Nanobody variants against Staphylococcus competence protein ComK

Target, ComK: MLLPLFIHNANYYFHQATNAFDVEYELFAISLHQNKVFQHATFEVKTPQKILIKKNHELLWLKYQSHKIILEYPHKGNIILLNDVQSASFTIVNHQFIKIHLQSGGVMNTYEKNLYLSQ

Starting nanobody, numbered sequentially along its chain: QVQLVESGGGLVQAGGSLRLSCAASGSIISVYAMGWYRQAPGKQRELVAAISSDGGTNYADSVKGRFTISRGNAKNTVYLQMNSLSVEDTAVYYCAARVIVPLGGPGQYEFRLYWGQGTQVTVSS

Predicted structure:
């Protein structure tokens, strides 16, 4: 089965959304997986919290900073993609995929999500 | 200020169809993803269907093959076509949208999640 090659968090979609972060993550993940912003882009993990994206002669940063996932356009601005992220790390898997591991916490629970982007 | 307005709910016989719509309006730079969630009495709210700005879709297993989410020609509008309805589909259906809004400084933005007020769908046997 080749479905995991483009990767989304399949376990997440079998759970009912019970809090705001689950819903925010569901819509974030869908938009990130299937967004043309990452078409024809290359990715370089600079640190576990920072990815350089090269697209159309532009450089962008995908960063974890201050409990947020941020897409930064140097000299143009920032977009906060996701709030209330307790921790995040970015790693390269199989030389082709970027794994984004996220942890978030509600009052009683810590939630973990894995999201994979293909180059 | 962003507002989501649902419509199209109502009472329908089992085996019938309904089409829900949701329109997002207000101070919106871009709608990034929209989706439908539902909540039956005594149950937790669950994802039904979602669509990204690029047209990618995702469905709950319980509705695959029966429900279709689509984008409308009207700005920031989505539809949920619900076919072959059963009593188990009875719920309040909520529209949700992830939108880019300004943060008050130049070049500063964030995504925010907005909800509609919900529309009741009741399937009678």

All structures and outcomes here are computed predictions, not laboratory measurements.

1. The nanobody's S52F/F111E variant seems, in prediction, to bind far less strongly than the starting design, which remains the current lead. Binder F111 rests against target I79 and L81 and pairs its backbone with I80, while binder S52 only grazes the target. The variant has no reliable pose. A charge in that hydrophobic patch is probably costly, but the bulk at 52 may also contribute.

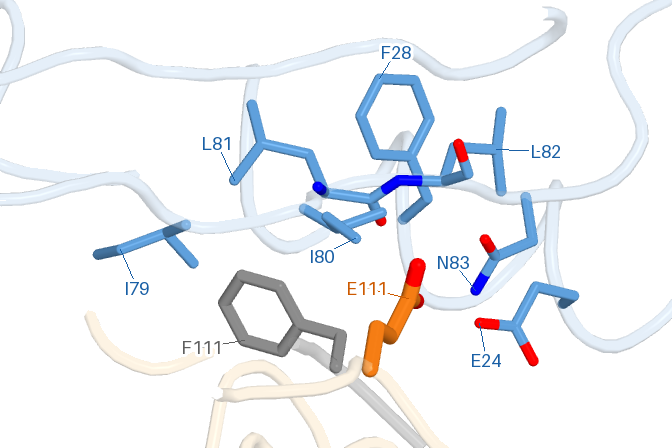
F111E overlaid on the earlier pose near target I79, I80 and L81, with the old side chain gray, the new one orange and target residues blue. In every panel, a dashed line is a polar contact in that particular model; a bond that most other predictions lack is treated as absent in the text.

2. Assuming the binder acquires T57A and E110L, the modelled complex is far less stable. Binder T57 has no steady contact, whereas E110 lies against target I80 and hydrogen-bonds to N83. The variant cannot be placed confidently. Leucine's side chain cannot make that bond, a plausible cause, though neither mutation is tested alone.

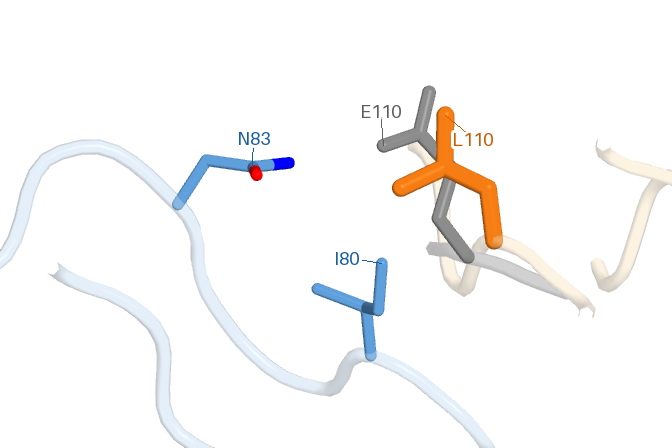
E110L beside target I80 and N83.

3. For D54E with G56S, the predicted verdict is a gain, and this variant becomes the current lead. In CDR2, binder E54 keeps aspartate's contacts with target N35 and K36, including a hydrogen bond to the K36 backbone, but leaves Q34. Binder S56 brushes target I30, H33 and Q34, where glycine reaches only Q34. Longer side chains may suit this target loop, although the small contact changes do not clearly explain the gain.

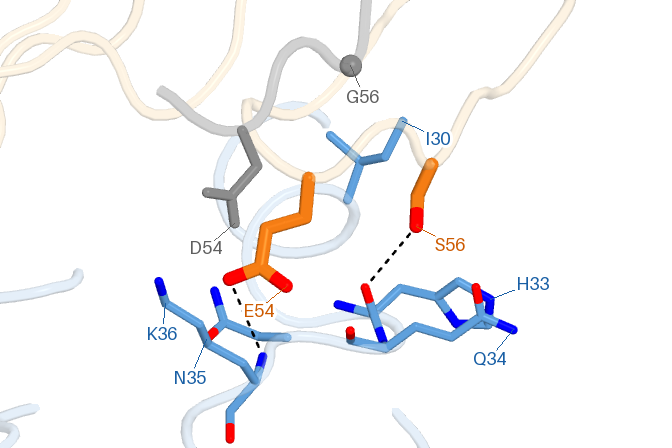
D54E and G56S near target I30, H33, Q34, N35 and K36.

4. Against the current lead, the Y32Q variant is predicted to bind far more tightly, and it is carried forward. Binder Y32, in CDR1, rests on S31 of the target helix. Glutamine keeps that contact and adds a hydrogen bond, suggesting that its flexible amide meets the serine more easily than tyrosine does.

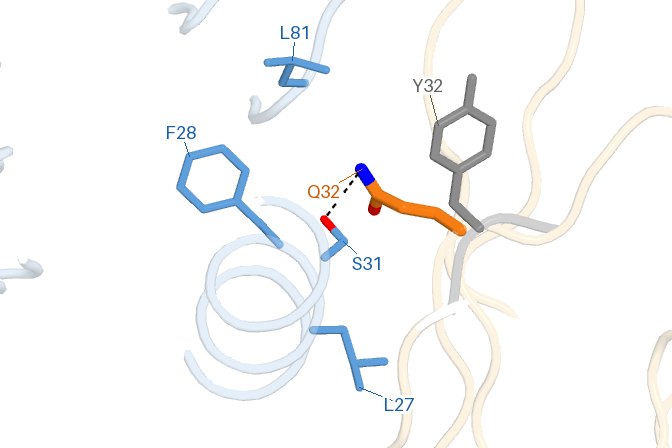
Y32Q near target L27, F28, S31 and L81.

5. The E54D/F111A variant loses predicted affinity and is set aside. In the current lead, binder E54 forms a salt bridge with target K36; the shorter aspartate touches Q34 instead. Binder A111 retains the backbone bond to target I80 and contact with L81, but no longer reaches I79. Either shortening could account for the loss.

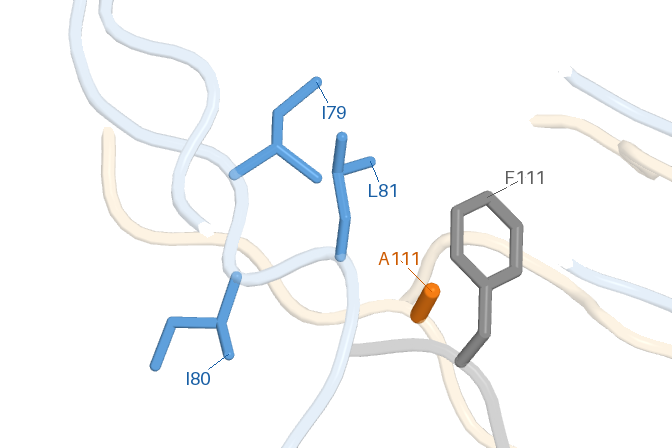
F111A beside target I79, I80 and L81.

6. Q32W is expected to leave the complex about as stable, so the current lead keeps Q32. Tryptophan gives up the hydrogen bond to target S31 but spreads across S31, V37 and L81. Added hydrophobic contact appears to compensate for the lost polar one.

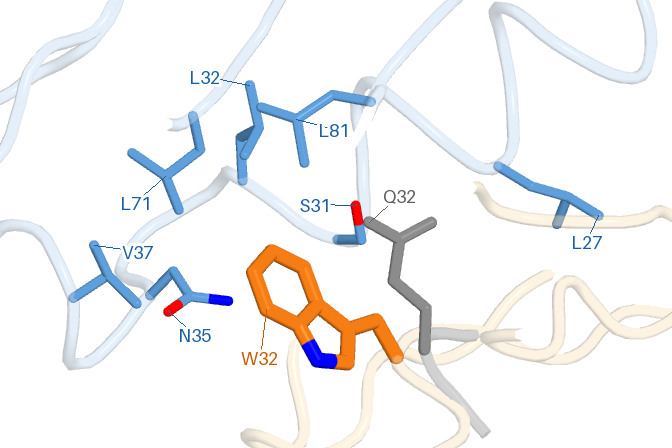
Q32W near target S31, V37 and L81.

7. The G35A/G107R variant seems, as modelled, to bind far less strongly than the current lead. Binder position 35 only skims target L27 either way. Binder R107 preserves glycine's backbone bond to target N78 and adds contact with K76, while binder L47 loses target E26. Repulsion between arginine and lysine, or a need for glycine's small size and flexibility, is possible, but the contacts do not settle it.

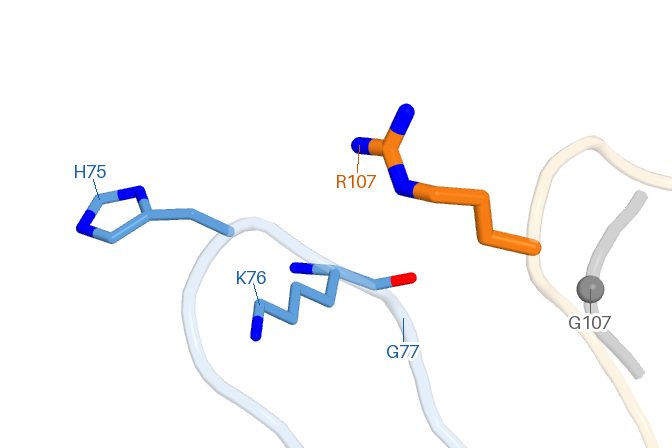
G107R near target H75, K76 and G77.

8. If the binder acquires L113Y, the predicted complex is far less stable. Binder L113 sits against V23 and E24 on the target helix, and the variant yields no dependable pose. The larger, rigid ring probably fits poorly in leucine's space.

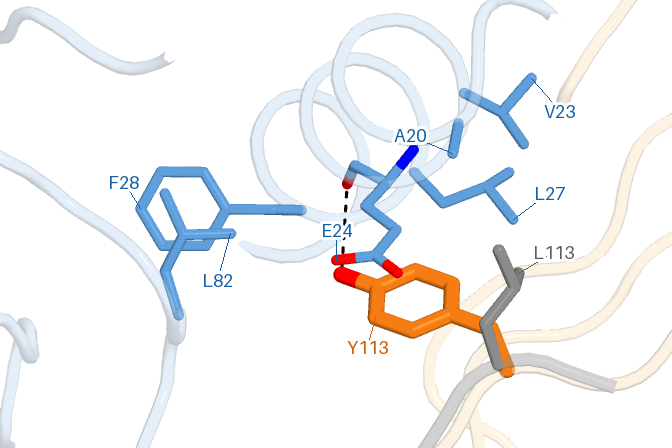
L113Y near target V23, E24 and L27.

9. For A50K, the computed verdict is a large loss. Binder A50 lightly touches target L27 and I30, and with lysine the binding mode becomes uncertain. A long, charged side chain likely crowds these hydrophobic residues, so even a position with little contact can be restrictive.

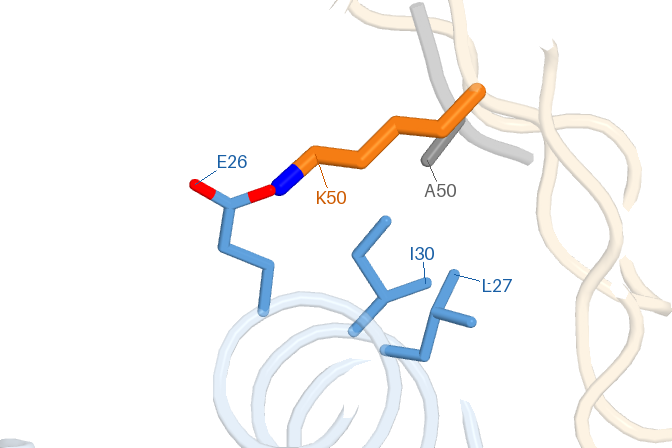
A50K facing target E26, L27 and I30.

10. The N58K/Q108S variant and the current lead are predicted to bind about equally, and the lead stays. Binder position 58 grazes target I30 before and after. Binder Q108 brushes target G77 and N78, and serine only N78. Such marginal contacts presumably leave little to gain or lose.

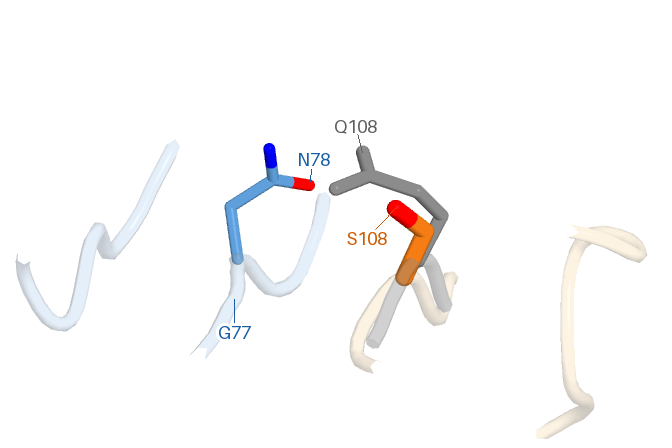
Q108S beside target G77 and N78.

11. The R98Y/F111L variant loses a great deal of predicted affinity. Binder R98 links the target's helix and strand through a salt bridge to E24, contact with L27 and a hydrogen bond to the L81 backbone. Binder F111 covers target I79 and L81. With both changed and no trustworthy pose, this round cannot apportion the loss.

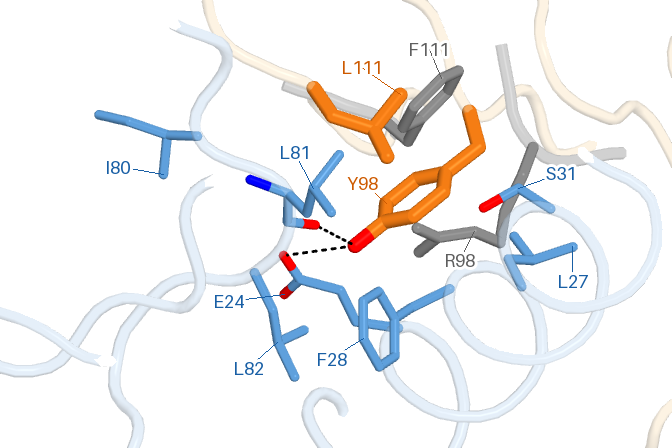
R98Y and F111L near target E24, L27, I80 and L81.

12. S52W is expected to weaken the complex. Binder S52 rests on target I30, whereas tryptophan also reaches L27, S31 and Q34. The nanobody shifts, gaining framework contacts with target F14 and T18, while binder Q32 leaves target S31 and binder A33 leaves target L27. The bulky ring apparently wins its contacts by displacing CDR1.

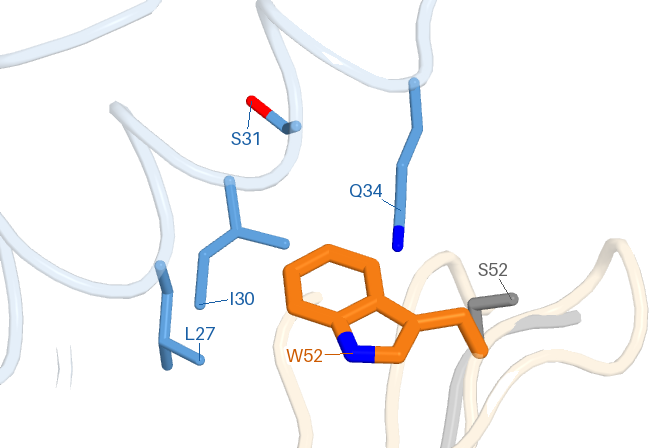
S52W near target L27, I30, S31 and Q34, with the old binder overlaid on the new pose.

13. The Q32E/S56R variant appears, in prediction, to bind far less strongly than the current lead. Binder E32 loses glutamine's hydrogen bond to target S31 and hardly touches it. In the lead, binder S56 contacts target I30 and H33 and bonds to the H33 backbone; arginine bonds to the backbones of I30, S31 and H33. These extra bonds may be outweighed by lost contact at 32 or by the cost of accommodating arginine.

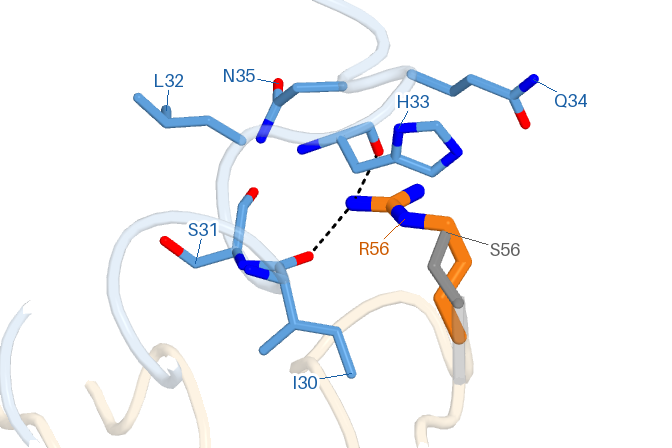
S56R near target I30, S31, H33 and Q34.

14. Assuming the binder acquires I51F and R98K, the computed complex is less stable. Binder K98 preserves arginine's interactions with target E24, L27 and L81, and binder F51 just reaches target I30, where isoleucine has no steady contact. However, binder Q32 loses its bond to target S31, and binder A33 leaves target L27. Either mutation may unsettle CDR1 indirectly.

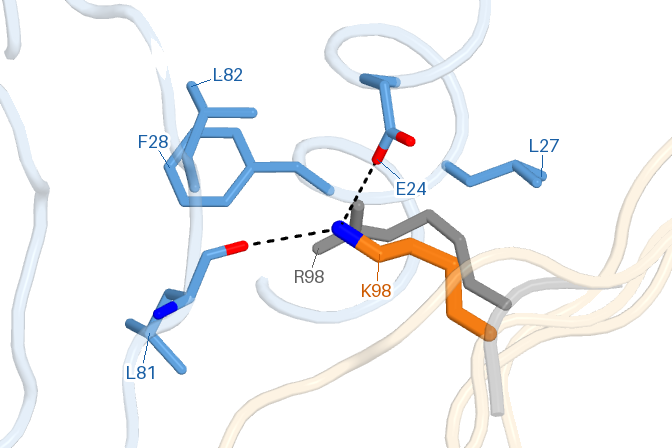
R98K near target E24, L27 and L81.

15. For T57V with R98Y, the predicted verdict is neutral, and neither is kept. Binder position 57 stays marginal. Binder Y98 replaces the salt bridge to target E24 with a hydrogen bond, keeps the L81 backbone bond and lies against E24, L27 and F28. This packing may offset binder Q32's loss of target S31. The result points toward F111L as the problem in round 11, without isolating it.

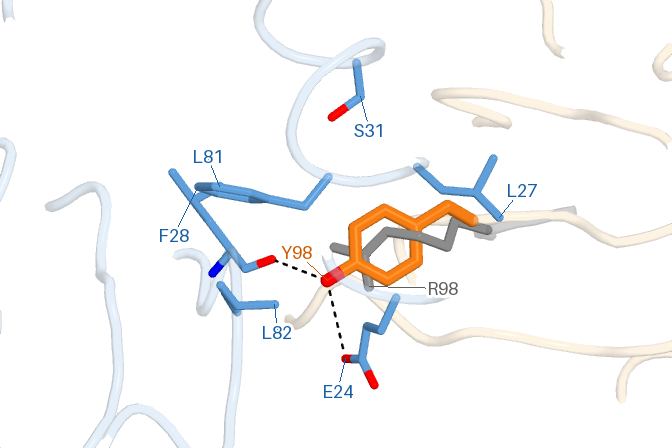
R98Y near target E24, L27, F28 and L81.

16. Against the current lead, the I100L/G104P variant is predicted to bind more tightly, and both mutations are kept. Binder L100 touches target I79 less than isoleucine does, binder Y109 also loses that contact, and position 104 has no steady contact either way. The contacts do not explain the gain, though proline might stiffen CDR3 in a favorable shape.

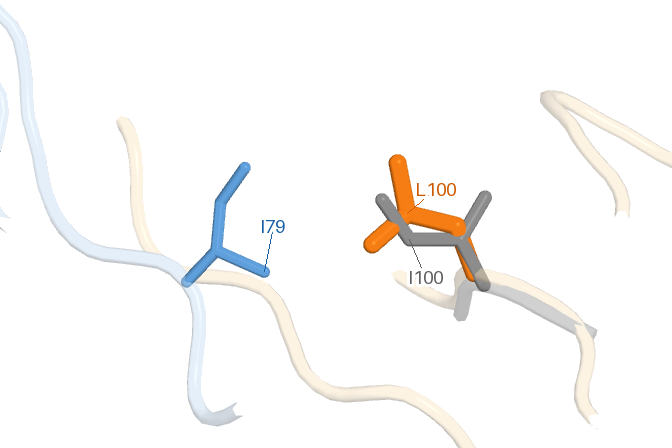
I100L beside target I79.

The best design carries Y32Q, D54E, G56S, I100L and G104P, and is predicted to bind far better than the start.

Its sequence: QVQLVESGGGLVQAGGSLRLSCAASGSIISVQAMGWYRQAPGKQRELVAAISSEGSTNYADSVKGRFTISRGNAKNTVYLQMNSLSVEDTAVYYCAARVLVPLPGPGQYEFRLYWGQGTQVTVSS

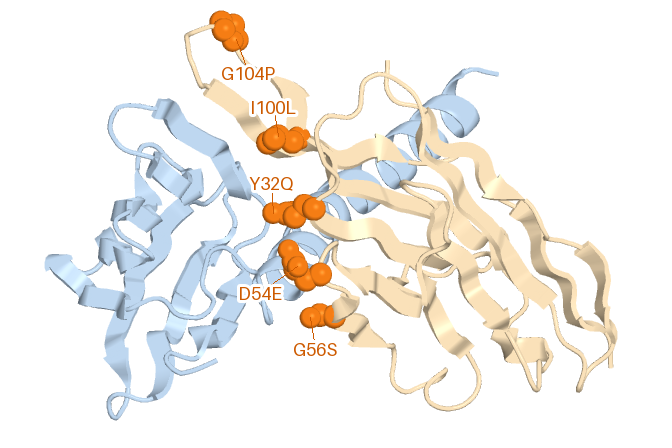
The final complex, with ComK pale blue, the nanobody pale orange and side chains that differ from the start as orange spheres.

The predictions favor a binder whose CDR3 pairs with the target strand at N78 and I80, using the backbones of binder G107, Y109 and F111. Phenylalanine at 111 covers target I79 and L81, and glutamate at 110 bonds to target N83. Binder position 98 should span target E24 and the L81 backbone, as arginine does and tyrosine also can. Along the helix, binder Y37, L113 and W115 cover target V23, and binder A33 meets target L27.

At binder position 32, the predictions favor glutamine for its bond to target S31, or tryptophan for broader packing. Binder E54 and S56 together suit the target's H33–K36 loop, and binder L100 and P104 are favored as a pair. The clearest things to avoid are lysine at 50, bulky rings at 52 and tyrosine at 113. Replacing F111 or E110, and the pairs G35A/G107R, Q32E/S56R and I51F/R98K, also fare poorly, although that evidence comes only from combined mutations.